# Fitting a helical minibinder to a DUF2693 domain-containing protein

The helical site on this DUF2693 domain-containing protein poses a mixed chemical problem. Leucine, methionine and tryptophan side chains offer an oily surface to cover, while nearby polar and charged groups need either water or a partner. All structures and binding effects described here are computed predictions, not measurements.

Target sequence: MAIENRNQLSEIMNLAWQMVKRNGYTMSEALKVAWTNIKLLALLQKKIVEFYFKKTDGTLRQAFGTLKEGLIGEVKGTGRNLNDNLQVYWDTEKEEYRCFKKCNLVRFSK

Starting binder, 63 residues: PSAREREILRAAEEFARFLVVEMGISPSNYEDAKRVLEANRDRFGGEMIDRILEALERILREQ

A model of the two together, with the target as the first chain:
Amino acid sequence: MAIENRNQLSEIMNLAWQMVKRNGYTMSEALKVAWTNIKLLALLQKKIVEFYFKKTDGTLRQAFGTLKEGLIGEVKGTGRNLNDNLQVYWDTEKEEYRCFKKCNLVRFSK
Amino acid sequence: PSAREREILRAAEEFARFLVVEMGISPSNYEDAKRVLEANRDRFGGEMIDRILEALERILREQ
Repeated sequence: MAIENRNQLSEIMNLAWQMVKRNGYTMSEALKVAWTNIKLLALLQKKIVEFYFKKTDGTLRQAFGTLKEGLIGEVKGTGRNLNDNLQVYWDTEKEEYRCFKKCNLVRFSK
Repeated sequence: PSAREREILRAAEEFARFLVVEMGISPSNYEDAKRVLEANRDRFGGEMIDRILEALERILREQ
């Protein structure tokens, strides 16, 4: 049974729809950005990932982050997203949890 | 076809290939994937969903 694949597809569709509805993305743009987010999330569970997102002022931010147990500091909570629009990550350079808007994700290194 | 229609076809093809190659959609789980896509018809419009399903079915048939 591909339950994980079905759950991921549902999440991609939900995330893409929020981008169309709230961020003015075309369907094509939203689907691409949504799947990029889902792939990044999967990698964040496994290792430190180099990724890039747009900040609110339009500039590009490079980040090195992870959600892998054993690489994160001990803090209250789980480090999971607090709402559907934000991705939380442990910033390895700043040594703290930070977040970015999922609609602003540009790319990542595998 | 308009620029919009061409973009829909391209996006649907790219997304369908992503579903097969990256997410592992196959004949064994296709019906679950189709159910999810159909549930989103009102959001994305039938044209986008139809094109994704058509591409997906074609890609799976070719395997």

The binder's first helix lies against target S28, L31 and W35, and its second covers target R6, L9, M13 and W17. The third reaches target M27. Each candidate is compared with the reference, the best design so far, and its substitutions are kept only if it becomes the new reference.

## F18->R

Binder F18, in the first helix, contacts target I12, W35 and K39. With arginine here, predicted binding is improved, and the candidate becomes the reference.

R18 retains only the contact with W35, but binder L19 now meets target L9 and W35, and binder E22 hydrogen-bonds to W35. Removing the aromatic ring may let these neighbors settle around the tryptophan.

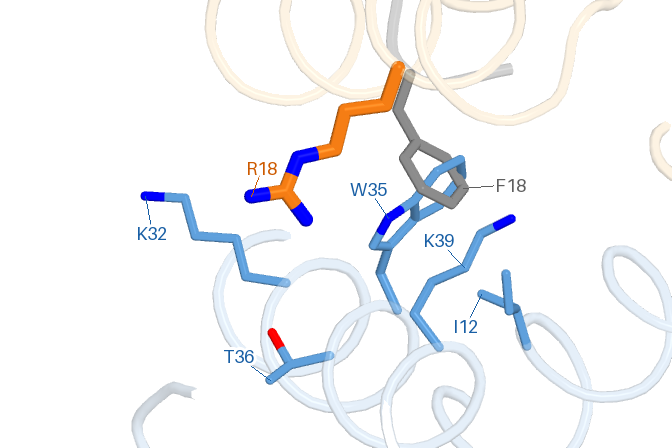
F18->R is shown with the old side chain in gray, the new one in orange, and target residues including I12, W35 and K39 in blue. Here and below, any dashes link polar atoms that lie close in one sampled model; a bond that most other predictions lack is treated as absent in the text.

## E7->D

Early in the first helix, binder E7 rests against target S28. Shortening it to aspartate leaves predicted binding essentially unchanged.

D7 keeps the charge but has no persistent target contact, suggesting that the glutamate's contact contributes little in this setting.

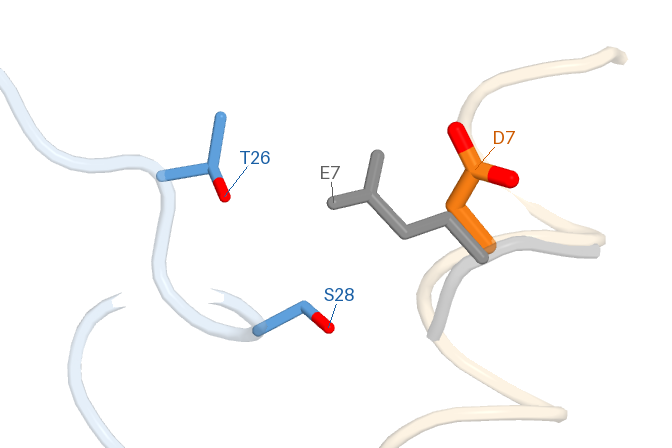
E7->D is shown beside target T26 and S28.

## A11->T and F15->Y

Binder A11 sits against target S28, while binder F15 lies among target L9, I12, M13, L31 and W35. Together, these first-helix substitutions are predicted to be very harmful.

T11 gains a hydrogen bond to S28, and Y15 keeps all the ring's contacts except I12. Crowding at position 11 or a hydroxyl in oily surroundings at position 15 could outweigh the new bond.

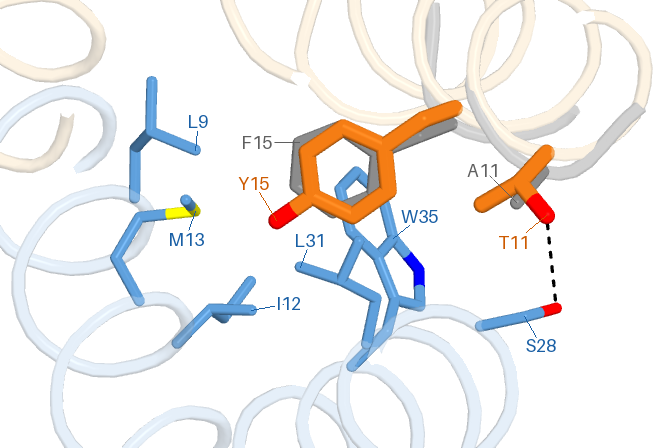
A11->T and F15->Y are shown with target L9, I12, M13, S28, L31 and W35.

## E22->I

Near the end of the first helix, binder E22 touches target W35 and hydrogen-bonds to it. Isoleucine reduces predicted binding.

I22 still touches the ring but cannot accept a hydrogen bond from the indole NH, which probably accounts for the loss.

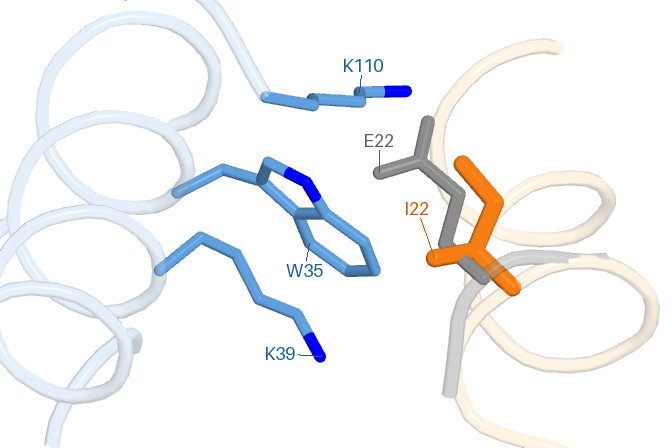
E22->I is shown near target W35, K39 and K110.

## F15->K and E22->K

Lysines replace binder F15, in the hydrophobic patch around target L31, and binder E22, the partner of target W35. Predicted binding is sharply reduced.

No reliable bound arrangement emerges, so new contacts cannot be assigned. Burying a charge and removing a hydrogen-bond acceptor are both plausible costs.

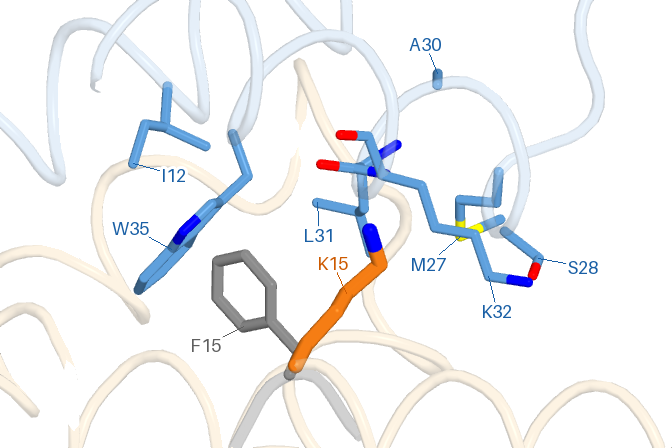
F15->K is shown with the variant laid onto the earlier design's pose, near target I12, L31, K32 and W35.

## L9->E and M23->L

Binder L9 has no lasting target contact. Binder M23, also in the first helix, touches target N5, Q8, L9 and W35, and its backbone hydrogen-bonds to N5. Changing both is predicted to be harmful.

E9 remains out of contact, while L23 keeps the backbone bond but loses Q8. Elsewhere, binder D32 loses its salt bridge to target R6, and binder M48 leaves target L31. Branched leucine may fit less well than flexible methionine, though an effect of E9 on the binder's fold is also possible.

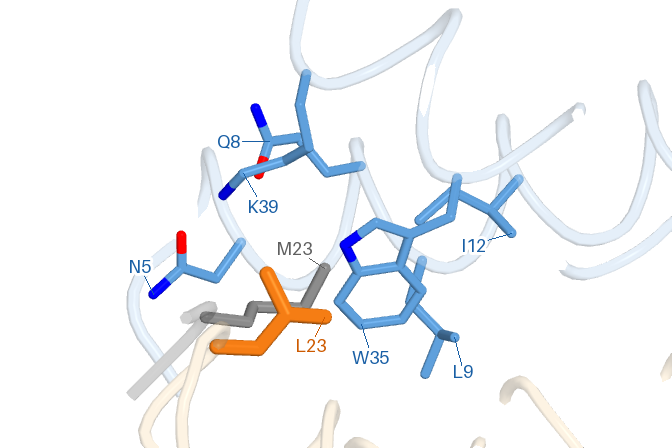
M23->L is shown among target N5, Q8, L9 and W35.

## L19->V and F44->Y

Binder L19 contacts target L9 and W35, and binder F44, in the second helix, nestles among target M13, A16, W17 and M27. Predicted binding is about the same with this pair.

V19 reaches only W35. Y44 loses A16 but hydrogen-bonds to the target backbone at M13 and W17, and the salt bridge from binder D32 to target R6 disappears. Gains and losses may cancel.

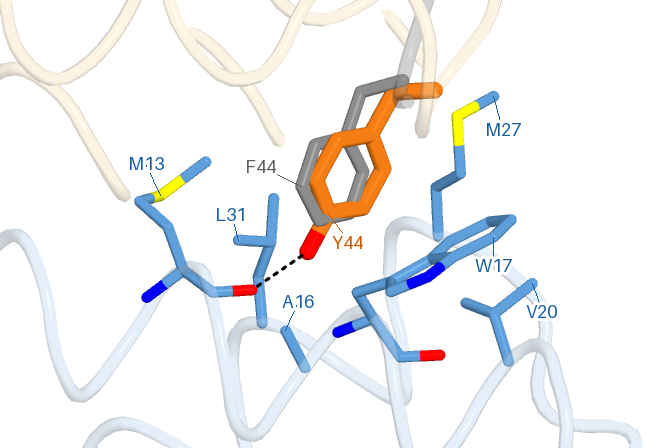
F44->Y is shown with target M13, A16, W17 and M27.

## E14->D and L19->W

Binder E14 forms a salt bridge with target K32, and binder L19 lies against target L9 and W35. The combination greatly reduces predicted binding.

The binder can no longer be placed with confidence. Tryptophan may be too large for position 19, or aspartate too short to reach K32, but neither cause is isolated.

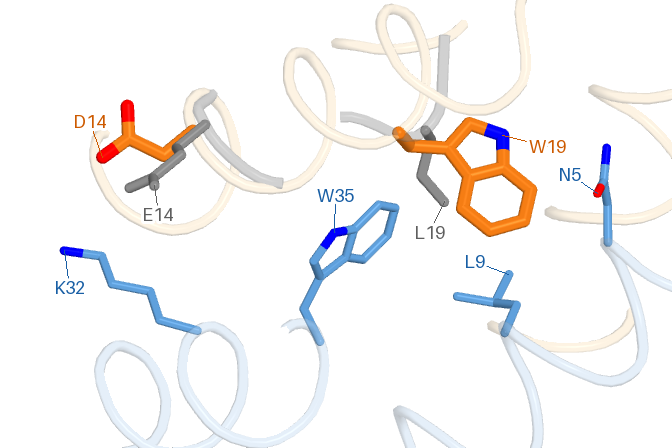
E14->D and L19->W are shown with target N5, L9, K32 and W35.

## A11->Q

Binder A11 presents just a methyl group to target S28. Glutamine in its place is predicted to be very harmful.

Q11 still meets S28, but binder E7 no longer does. A larger side chain probably holds the helices apart, which would also fit the earlier candidate containing threonine.

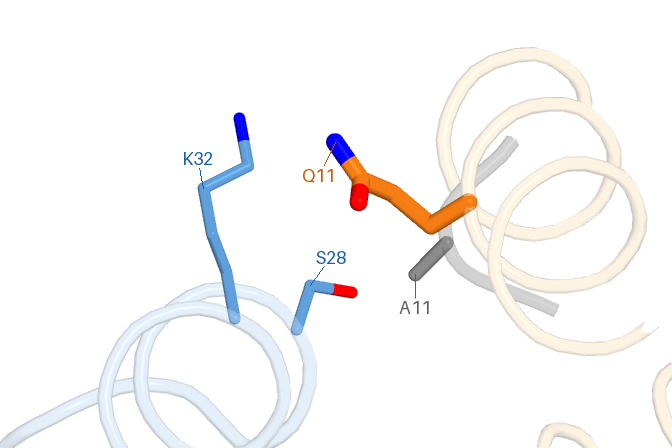
A11->Q is shown beside target S28 and K32.

## R18->G and D32->E

Binder R18 leans on target W35, while binder D32, in the second helix, pairs with target R6. These substitutions are predicted to be roughly harmless together, and the reference stays.

G18 only grazes W35, E32 loses the salt bridge, and binder L19 leaves target L9. A salt bridge gained between binder E22 and target K39 may compensate. Tolerance of glycine suggests that F18->R helped largely by removing the ring.

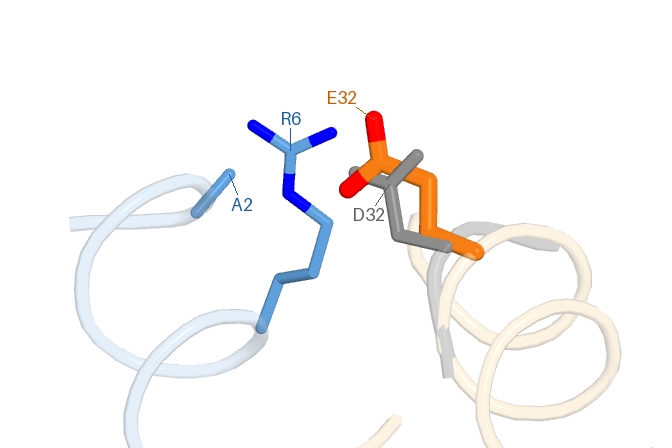
D32->E is shown near target A2 and R6.

## E22->M

Methionine replaces binder E22, the hydrogen-bond partner of target W35. Predicted binding is reduced.

M22 maintains contact with the ring without the bond. Since a flexible, unbranched chain fares like isoleucine, the missing acceptor is a likelier explanation than shape.

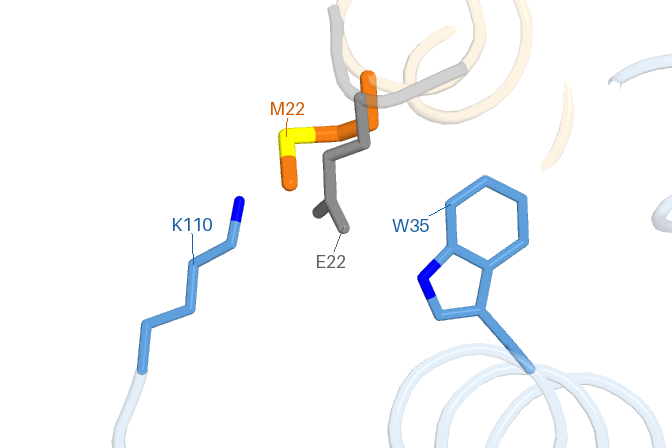
E22->M is shown with target W35 and K110.

## E22->L and D32->P

This candidate replaces the binder carboxylates that engage target W35 and R6, respectively. The pair is predicted to be harmful.

L22 touches W35 without a hydrogen bond, and P32 scarcely reaches R6. Proline may disturb the second helix, although losing E22 could be enough to explain the result.

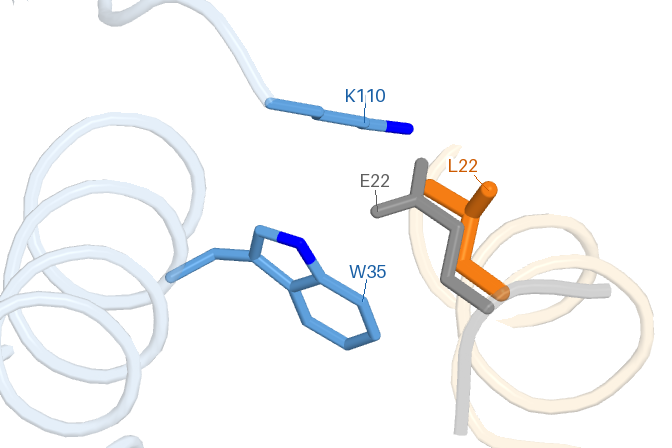
E22->L is shown with target W35 and K110.

## I52->W

In the third helix, binder I52 makes only glancing contact with target L31. Predicted binding is greatly reduced when it becomes tryptophan.

W52 reaches target M13, M27 and L31, but binder E7 and A11 lose target S28, and binder F15 loses target L9. The large ring appears to make its own contacts by displacing the first helix.

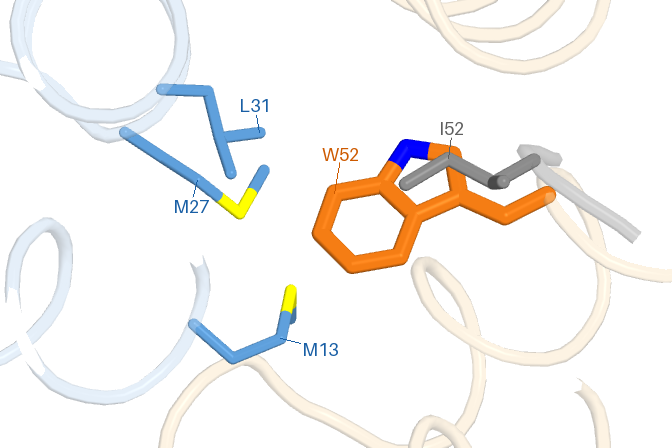
I52->W is shown against target M13, M27 and L31.

## E22->Y and I52->R

Binder E22 bonds to target W35, and binder I52 lies at the fringe of target L31. Substituting both is predicted to be strongly harmful.

Y22 touches W35 without the bond, while R52 brushes target M27, S28 and L31. Binder E7 and A11 again leave S28, and binder F15 loses target I12. Bulk at position 52 may once more be shifting the first helix, adding to the cost of replacing E22.

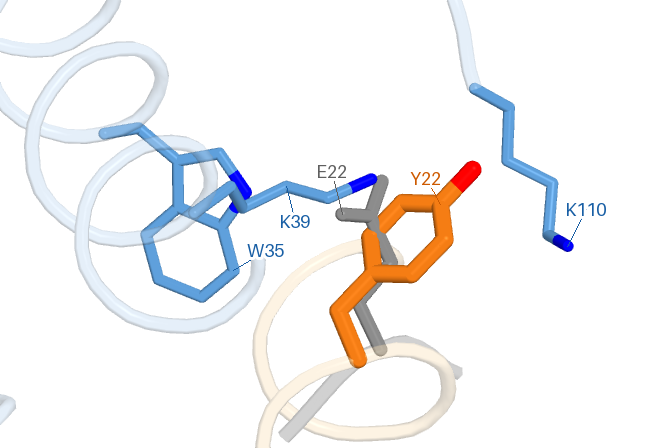
E22->Y is shown near target W35, K39 and K110.

## N29->E and A39->R

In the second helix, binder N29 lightly touches target A2 and N5, while binder A39 has no stable target contact. Predicted binding is improved, and both substitutions enter the reference.

E29 rests against target M1 and hydrogen-bonds to the backbone of target A2. Binder I25 also meets M1, and binder D32 bonds to its backbone. A better hold on the target's amino terminus is the likely reason, though R39, still out of contact, could help indirectly.

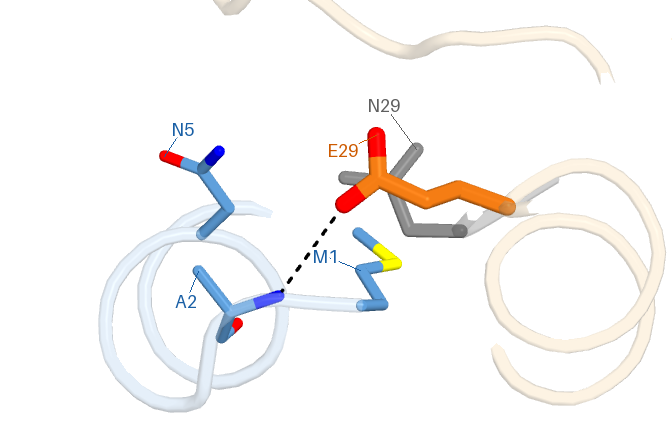
N29->E is shown beside target M1, A2 and N5.

## E7->Q and R43->F

Binder E7 contacts target S28. Binder R43, in the second helix, hydrogen-bonds to target N14 and lies along target W17. With both replaced, predicted binding is reduced.

Q7 merely skims target T26, and F43 keeps W17 but cannot bond to N14. These losses seem to outweigh a new contact between binder F44 and target L31.

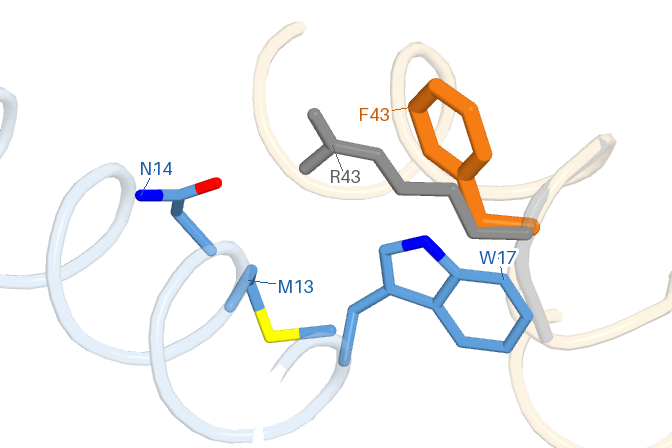
R43->F is shown with target M13, N14 and W17.

## E7->D and F15->L

Binder E7 touches target S28, and binder F15 spans target L9, I12, M13, L31 and W35. Making both smaller is predicted to be helpful, and this candidate becomes the reference.

L15 contacts only L31 and W35. D7 now sits against target T26 and M27, hydrogen-bonding to the backbone of M27 and S28 and to the S28 side chain. Binder R10, A11 and R18 gain contacts with target S28, M27 and K32, respectively, while binder M23 and M48 lose some of theirs.

Aspartate suits the exposed backbone NH groups at the start of a target helix. Because E7->D alone was neutral in an earlier reference, the smaller leucine may be what lets it approach, although F15->L is not tested alone.

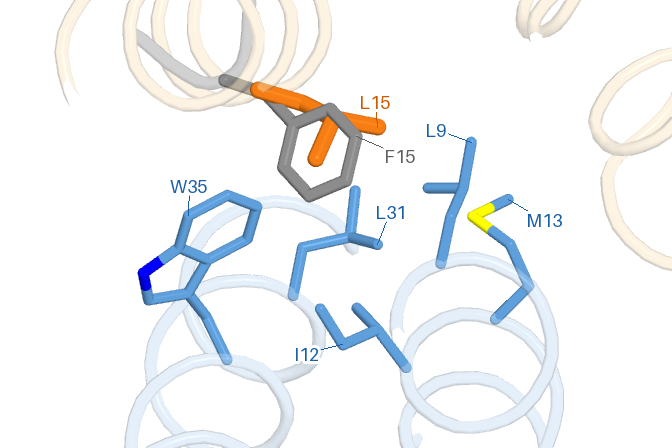
F15->L is shown among target L9, I12, M13, L31 and W35.

## D7->Q and R18->W

Binder D7 caps the target helix at M27 and S28, and binder R18 lies against target K32 and W35. This pair of substitutions leaves predicted binding much reduced.

Q7 hardly reaches S28, and W18 contacts target I12 and K39 instead. Binder R10, A11 and L19 lose target S28, M27 and W35, respectively, although binder D32 regains its salt bridge to target R6. Both the lost cap and the return of an aromatic ring at position 18 may contribute.

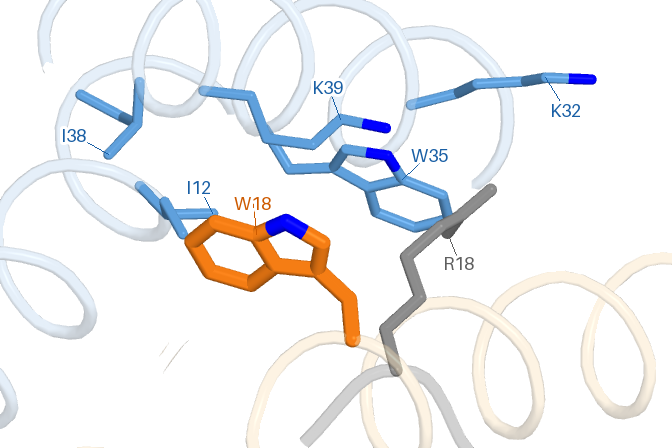
R18->W is shown with target I12, K32, W35 and K39.

## The resulting design and what the target asks of it

The best design carries E7->D, F15->L, F18->R, N29->E and A39->R. Its predicted binding is greatly improved over the start, and its interface is modelled with confidence.

Final sequence: PSARERDILRAAEELARRLVVEMGISPSEYEDAKRVLERNRDRFGGEMIDRILEALERILREQ

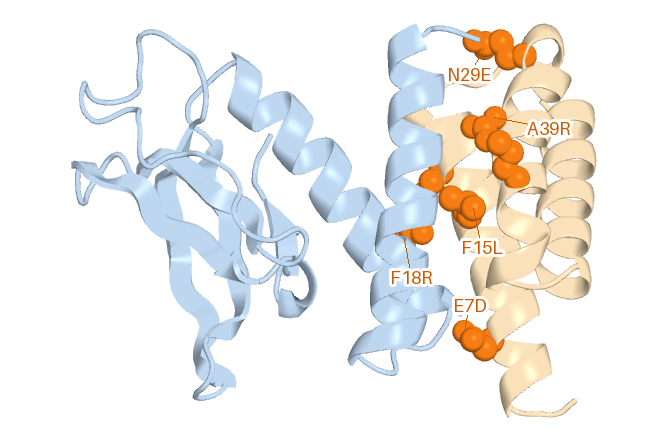
The final complex is shown with the target in pale blue, the binder in pale orange, and side chains that differ from the start as orange spheres.

The predictions favor a hydrophobic center of moderate bulk. Binder L15 and L19 cover target L31, W35 and L9, while a small A11 allows close approach to target S28. Binder V36, L37, F44 and M48 extend the cover across target L9, M13, W17 and M27, though none is tested individually.

Around this center, the predictions favor well-placed polar groups on the binder. The clearest case is glutamate at 22, bonding to target W35. Paired substitutions also support aspartate at 7 alongside leucine at 15, glutamate at 29 near the target's amino terminus, and arginine at 43 for target N14.

They disfavor larger side chains at binder positions 11 and 52, hydrophobic replacements at 22 and aromatic rings at 18. With less certainty, they also argue against tyrosine or lysine at 15 and tryptophan at 19. At this site, an added contact appears worthwhile only if the first helix stays seated against the target.